# A nanobody and an enterococcal Hsp90 activator homologue

The target is the Activator of Hsp90 ATPase homologue 1/2-like C-terminal domain-containing protein from *Enterococcus*.

Target sequence: MKLYHQENKIFFQQELVIHTSVSKVWQLLTTTEGLAKWFPELDAEHLTEKNVLTFKADGFKAEMDVLAYDKPTYFKLMWDSGEISFRLKENIPNETNLDFLEILPDSFPNLYQDIAGWHYELRRLKGAAEGKEVIFTADCIKQKAEEMRRMMEEQRKLDK

Starting nanobody, numbered sequentially: QVQLVESGGGLVQPGGSLRLSCAASRSISGYNIVGWYRQAPGKERESVASHSSNGEKAYADSVKGRFTISRDNAKNTVYLQMNSLKPEDTAVYYCTTVPLMLREFSWGQGTQVTVSS

Co-folded model of the target and the binder:
């Protein structure tokens, strides 16, 4: 994983090897049935019609504009005031490399909790694709977020 | 973490207007999603309006065309303009912020809106 700051933005990059086909990973990213297996707050009901993913939680709703859609290898969308992207490559049958990138402005609220959340949600995506359950708690996210915040603070001191 | 304080409620006749305000203790610039919820006596809390930092707005069907959500990042405030008010709009109105990855919402204490003749 890479976590770095550049030009008033924070970059989180995570590579994962997923032991399934690129087609299966693409389905998990781009369909409501697929999303429900690892990120149930997201749905793809309006993905093709309106070019959005919809975030729903506790009666609250927001649309995330899709910025790129190159089936089955590249999917990029707004993540509120930031952005996320998924780049997929099937190196050999049933072995897919995922290169995830999140870019957040410094003003992004709860920035490190969002990044730490993606750390765990990507592992849930891998688990869903491989038929494994991945469980984590809000406390896990908060502890990871604090760890990432301290790593970034230390890195920025070295870059003076 | 953010503290929210709602204001602007009151008693109004049917067809009237109110503007609710929500003051936040921290900057709402770049905030993921801000929203308004309401709860009438004996009813479940329902989402009324939401506003994302990218400018997207959403409304409940029961208020669409009558209510407008907005935010003023310079004043650190979220607004709900309520027009053509009806008795069924009577409720306590709450402002909230919604972090996308952590399902711990911040809530204010609420402001009462009463619509009666």
């Amino acid at each position: 994983m890479k976590l770095y700051h550049q030009e008033n933005k924070i970059f989180f990059q995570q590579e994962l090897v997923i032991h399934t086909s690129v087609s299966k990973v693409w389905q998990l990213l781009t369909t409501t049935e697929g999303l429900a297996k690892w990120f149930p707050e997201l749905d793809a009901e309006h993905l093709t019609e309106k070019n959005v993913l919809t975030f729903k939680a506790d009666g609250f709703k927001a649309e995330m504009d899709v910025l790129a859609y190159d089936k089955p290898t590249y999917f990029k969308l707004m993540w509120d005031s930031g952005e996320i992207s998924f780049r997929l490559k099937e190196n050999i049958p049933n072995e897919t490399n995922l290169d995830f990138l999140e870019i957040l402005p410094d003003s992004f609220p709860n920035l490190y909790q969002d990044i730490a959340g993606w750390h765990y949600e990507l592992r849930r995506l891998k688990g869903a694709a491989e038929g494994k359950e991945v469980i984590f708690t809000a406390d896990c996210i908060k502890q990871k977020a604090e760890e990432m915040r301290r790593m970034m603070e230390e890195q920025r001191k070295l870059d003076k | 973490q953010v503290q929210l304080v709602e204001s602007g409620g009151g008693l109004v006749q049917p067809g009237g207007s109110l503007r609710l305000s929500c003051a936040a203790s921290r900057s709402i610039s770049g905030y993921n999603i801000v929203g308004w919820y309401r709860q009438a006596p004996g009813k479940e809390r329902e989402s009324v309006a939401s506003h994302s930092s990218n400018g997207e707005k959403a409304y409940a069907d029961s208020v669409k065309g009558r209510f407008t959500i907005s935010r003023d990042n310079a004043k650190n405030t979220v607004y709900l303009q309520m027009n053509s008010l009806k008795p069924e709009d009577t409720a306590v109105y709450y402002c909230t912020t919604v972090p996308l990855m952590l399902r711990e919402f911040s809530w204010g204490q609420g402001t009462q809106v009463t619509v009666s003749s």

All structures and effects on binding described here are computed predictions, not measurements.

## The CDR3 loop and CDR1

The first step, E104R, replaces a CDR3 glutamate that forms a salt bridge with the target's Lys142. The predicted effect on affinity is detrimental. The variant cannot be placed reliably on the target, plausibly because the mutation turns an attraction into a repulsion. The starting design remains the parent.

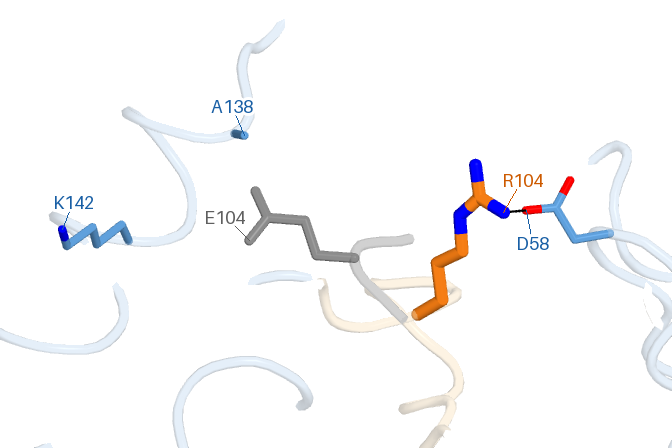
E104R is shown near the target's Asp58, Ala138 and Lys142, with the old side chain gray, the new one orange and target residues blue. Only one of the repeated predictions is pictured each time, with dashes for its possible hydrogen bonds; the text goes by what most predictions agree on, which may be fewer bonds.

Y31D exchanges a CDR1 tyrosine that rests against the target's Pro109. The variant's affinity probably stays level with the parent's. Aspartate still touches Pro109, which suggests that this contact does not need an aromatic ring. The mutation is not retained.

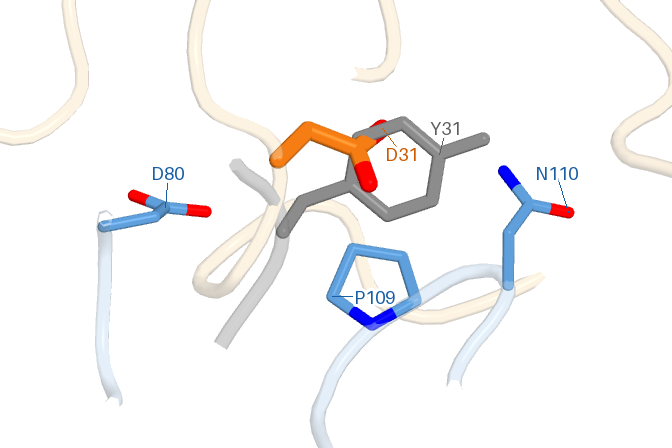
Y31D is shown with the target's Asp80, Pro109 and Asn110.

M101K alters a CDR3 methionine lodged among the target's Phe39, Trp79, Asp114, Gly117, Trp118 and Glu121. In this model, the mutation appears to leave the binder worse at binding the target. No dependable complex emerges, and Met101 stays. Despite the nearby acids, burying a charged amine among aromatic rings is probably costly.

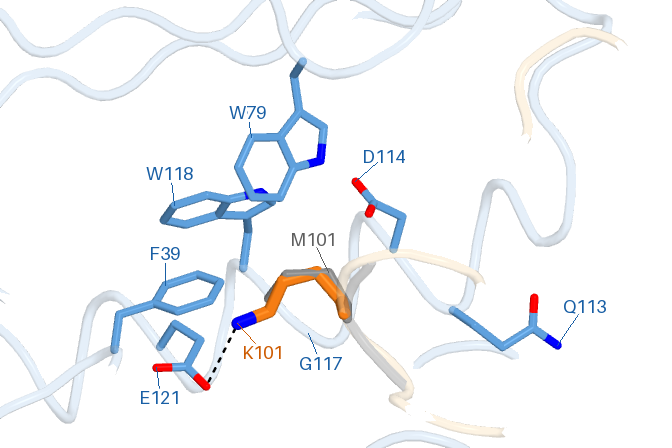
M101K is shown among the target's Phe39, Trp79, Asp114, Trp118 and Glu121.

The neighboring mutation, L100P, removes a leucine that contacts the target's Phe55, Met64 and Trp79. Per the model, it probably impairs recognition. The binding mode becomes uncertain, and the parent is kept. Proline has less reach into this hydrophobic patch and may also distort the loop's backbone.

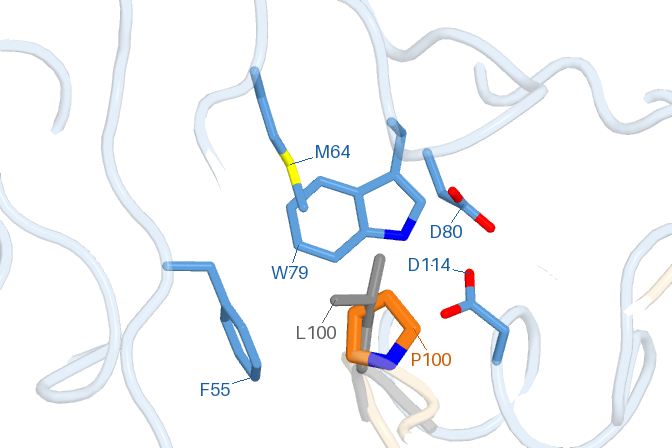
L100P is shown with the target's Phe55, Met64 and Trp79.

## CDR2 and the hydrophobic center

S52L changes a CDR2 serine that has no consistent contact with the target. Following this mutation, the binder is predicted to bind more strongly. Leu52 lies against the target's Ala62 and Asp80, while the binder's Asn54 gains a backbone hydrogen bond to Asp80 and touches Ser81. In CDR1, Tyr31 loses its contact with Pro109, and Asn32 loses its packing and backbone hydrogen bond with Asp80. Leucine seems to fill unused space and shift part of the grip toward CDR2. This variant becomes the parent.

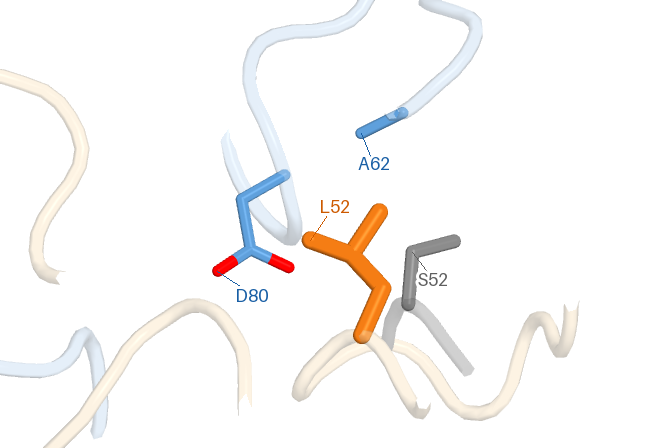
S52L is shown beside the target's Ala62 and Asp80.

The next step combines E56Q and L100F. The binder's Glu56 sits near a like charge, the target's Asp65, while Leu100 still meets Phe55, Met64 and Trp79. Predicted binding improves greatly. Gln56 lies along the target's Glu63 and hydrogen-bonds to its backbone, and Phe100 extends the leucine's contacts to Ala62 and Asp80. Elsewhere, the binder's Leu102 gains contact with Gln113, Met101 slips from Trp79, and Arg103 loses a salt bridge to Glu121. Relief of repulsion and fuller hydrophobic packing are both plausible causes, and their shares cannot be separated. Both mutations are carried forward.

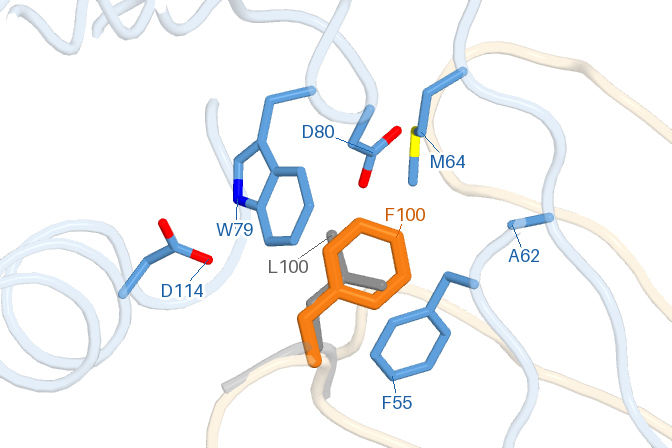
L100F is shown with the target's Phe55, Ala62, Met64, Trp79 and Asp80.

G30D and M101F follow together. Gly30 only grazes the target's Pro109 and Asn110, whereas Met101 now touches Phe39, Asp114, Gly117 and Trp118. The expected effect on affinity is beneficial. Asp30 stays as peripheral as the glycine was. Phe101 keeps the methionine's partners, reaches Trp79 and Glu121, and makes a backbone hydrogen bond to Gln113, although the binder's Phe105 loses contact with Ala57. The ring's fit in an aromatic pocket is the likelier explanation, but neither mutation is tested alone. Both enter the parent.

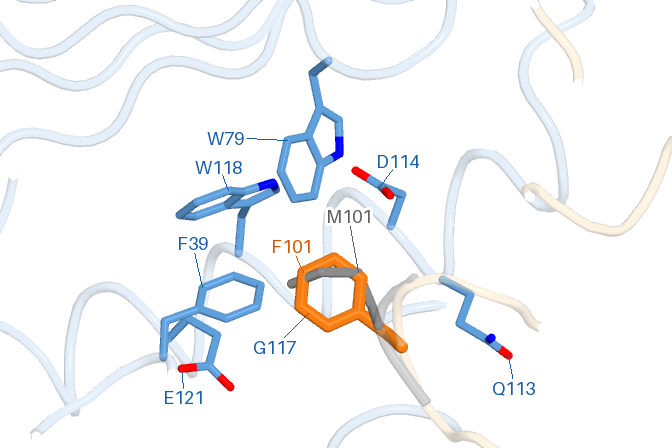
M101F is shown among the target's Phe39, Trp79, Gln113, Trp118 and Glu121.

N54D is then paired with F100S. Asn54 hydrogen-bonds with the target's Asp80 and touches Ser81, while Phe100 covers Phe55, Met64, Trp79 and Asp80. The variant's affinity probably sinks far below the parent's. The model finds no trustworthy arrangement, and the pair is discarded. Either mutation could be responsible, since one puts a negative charge beside Asp80 and the other strips a large nonpolar group from the patch.

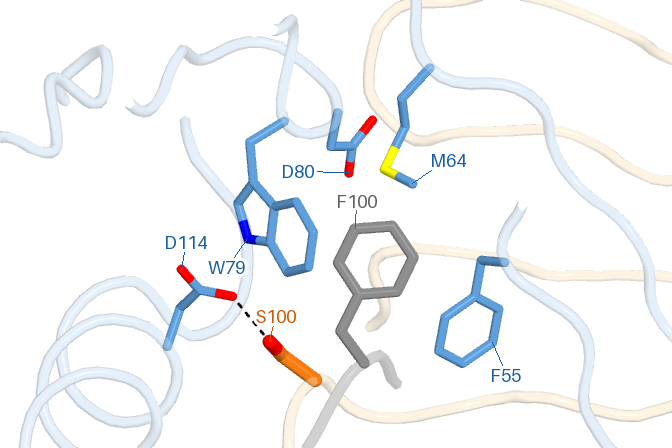
F100S is shown with the target's Phe55, Met64, Trp79 and Asp80.

## The surfaces around target Phe60 and Pro109

Y31Q and S50Y alter a tyrosine that now just brushes the target's Pro109 and a CDR2 serine that contacts its Phe60. In this model, the pair appears to leave the binder much worse at binding. Yet Tyr50 touches Phe60, Lys61 and Ala62 and hydrogen-bonds to the Lys61 backbone. Gln31 skims Pro109 and Asn110, and the binder's Asp30 gains a backbone hydrogen bond to Asn110. These contacts do not explain the loss. The earlier tolerance of aspartate at position 31 casts some suspicion on the bulky Tyr50, and neither mutation is kept.

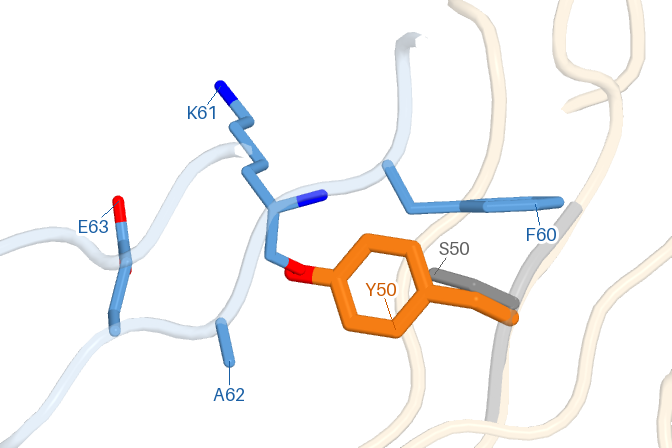
S50Y is shown along the target's Phe60, Lys61, Ala62 and Glu63.

G35D and S53A come next. Gly35 makes only glancing contact with the target's Phe60, and Ser53 hydrogen-bonds to Asp80 and touches Pro109. Per the model, the combination probably impairs recognition severely. With no reliable complex to inspect, the cause remains open: aspartate may crowd Phe60 with a charged group, and alanine cannot supply the serine's hydrogen bond. The parent is unchanged.

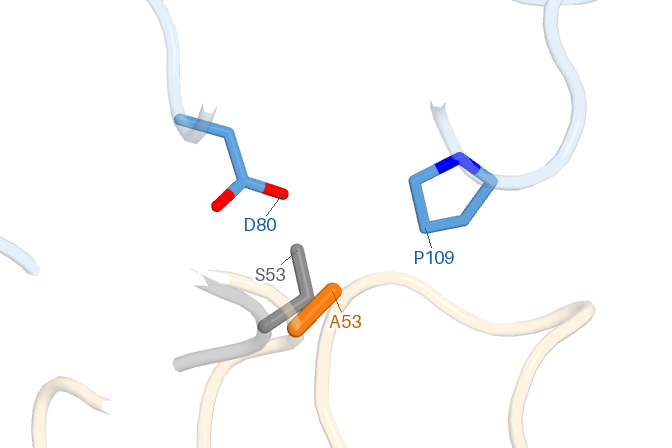
S53A is shown with the target's Asp80 and Pro109.

## The pocket at target Trp118 and its surroundings

F101T replaces the ring that sits among the target's Phe39, Trp79, Asp114, Gly117, Trp118 and Glu121. Following this mutation, the binder is expected to bind far more weakly. Thr101 touches Asp114 and Gly117 and hydrogen-bonds to the Gln113 backbone, but reaches none of the aromatic residues. The binder's Tyr37 loses a hydrogen bond and Phe105 a contact, both with Asp58, and Asn32 leaves Pro109. Gains elsewhere, including salt bridges from the binder's Arg45 to Asp58 and Arg103 to Glu121, do not compensate. This single mutation suggests that filling the pocket is central, and Phe101 stays.

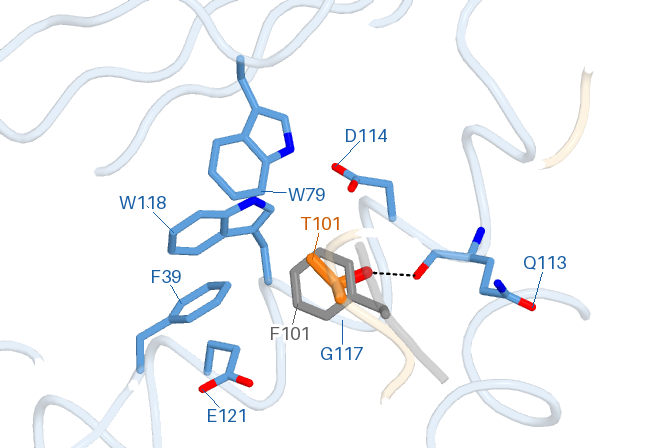
F101T is shown with the target's Phe39, Trp79, Gln113, Asp114 and Trp118.

N32S and F101Y change that same ring together with a CDR1 asparagine that hydrogen-bonds to the target's Asp80 and touches Pro109. Predicted binding deteriorates sharply. The complex is too uncertain to interpret, and both mutations are dropped. The pocket may not accommodate tyrosine's hydroxyl, or serine may be too short to reach Asp80.

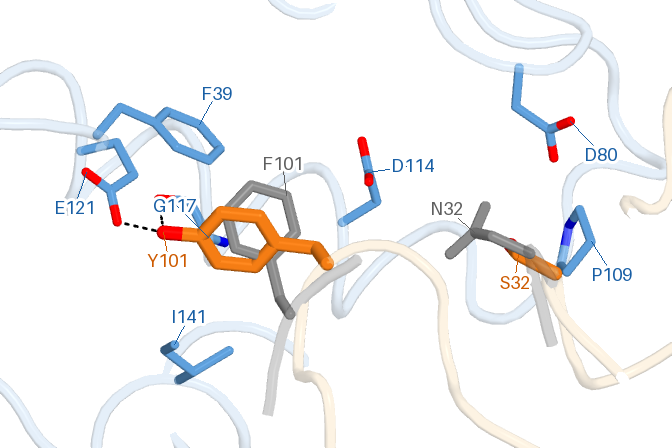
F101Y and N32S are shown with the target's Phe39, Asp80, Pro109, Asp114 and Glu121.

S53N revisits the serine that hydrogen-bonds to the target's Asp80 and contacts Pro109. No effect on affinity is expected. Asn53 touches both residues without the hydrogen bond, so that bond may be dispensable. This points tentatively to G35D as the problem in the earlier pair. The parent keeps Ser53.

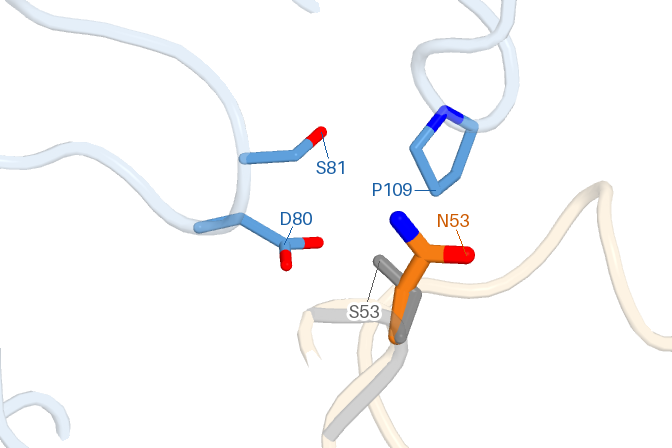
S53N is shown with the target's Asp80, Ser81 and Pro109.

V98Y and F101K replace a CDR3 valine in faint contact with the target's Ala57, Asp58 and Phe60, along with the pocket-filling phenylalanine. The variant's affinity probably falls below the parent's. Tyr98 meets Phe55 and Ala57. Lys101 runs past Phe39, Gly117 and Trp118 and forms a salt bridge and a hydrogen bond with Asp114, but loses Trp79 and Glu121. The binder's Tyr37 gains a hydrogen bond to Asp58, and Arg103 pairs with Glu121 while approaching the like-charged Arg124. As with M101K, charge seems a poor substitute for nonpolar bulk, although Tyr98 may contribute. Neither mutation is adopted.

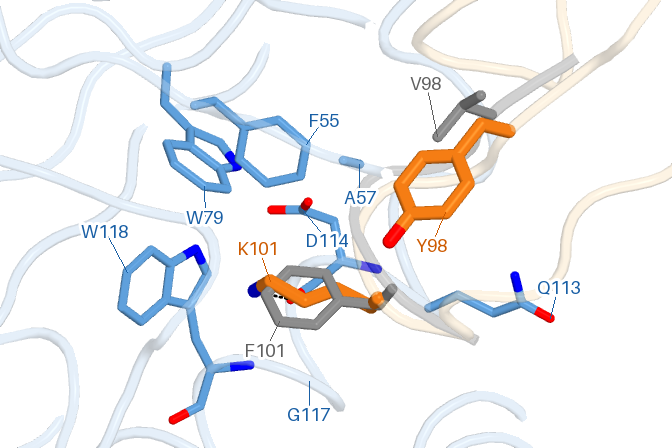
F101K and V98Y are shown with the target's Phe55, Ala57, Trp79, Asp114 and Trp118.

N54S and L102F alter the asparagine bonded to the target's Asp80 and a leucine that spans its Gln113, Ala138, Ile141 and Lys142. In this model, they appear to leave the binder worse at binding. Ser54 still hydrogen-bonds to Asp80 and touches Ser81, but Phe102 retains only Ala138. The binder's Phe101 also loses its backbone bond to Gln113, and Arg103 its salt bridge to Glu41. The rigid ring probably fits these helices poorly and displaces CDR3, though its effect is not isolated. The parent stands.

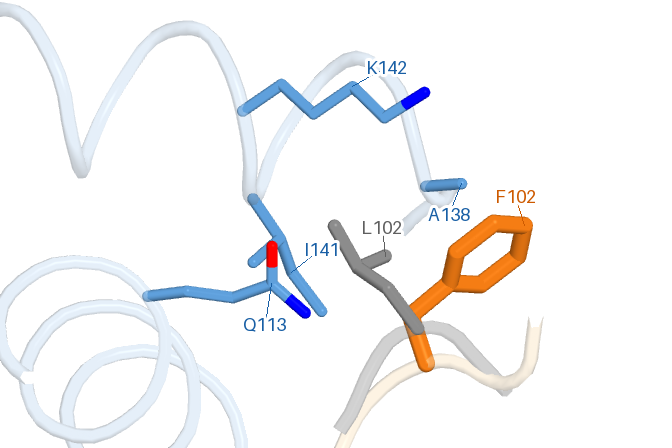
L102F is shown with the target's Gln113, Ala138, Ile141 and Lys142.

## The interface as a whole

The best design carries G30D, S52L, E56Q, L100F and M101F. It has a confidently modelled interface and is predicted to bind far better than the starting nanobody.

Final sequence: QVQLVESGGGLVQPGGSLRLSCAASRSISDYNIVGWYRQAPGKERESVASHLSNGQKAYADSVKGRFTISRDNAKNTVYLQMNSLKPEDTAVYYCTTVPFFLREFSWGQGTQVTVSS

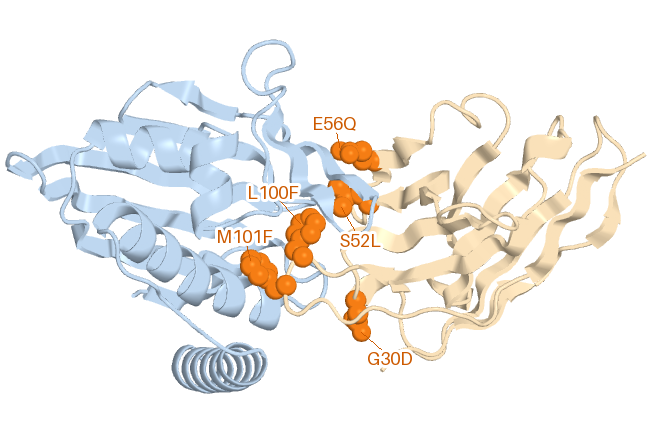
The final complex is shown with the target pale blue, the binder pale orange and the side chains that differ from the start as orange spheres.

The predictions favor a hydrophobic CDR3 core, with phenylalanine at binder position 100 against the target's Phe55, Met64 and Trp79, phenylalanine at 101 in the pocket lined by Phe39, Trp79 and Trp118, and leucine at 102 against the helices. In CDR2, they favor leucine at 52 beside the target's Ala62 and a neutral polar residue at 56 beside the acidic Glu63 and Asp65. The binder's Asn32 and Asn54 supply hydrogen bonds to Asp80, and its Ile33, Tyr37 and Ser50 rest on Phe60. Positions 31 and 53 appear more tolerant.

The clearest things to avoid are proline at 100, a small or positively charged residue at 101, and arginine at 104 near the target's Lys142. Paired mutations add less certain cautions against serine at 32 or 100, aspartate at 35 or 54, tyrosine at 50 or 101, and phenylalanine at 102. Overall, the predictions favor nonpolar side chains that fit the target's hydrophobic sites over extra polar contacts gained at their expense.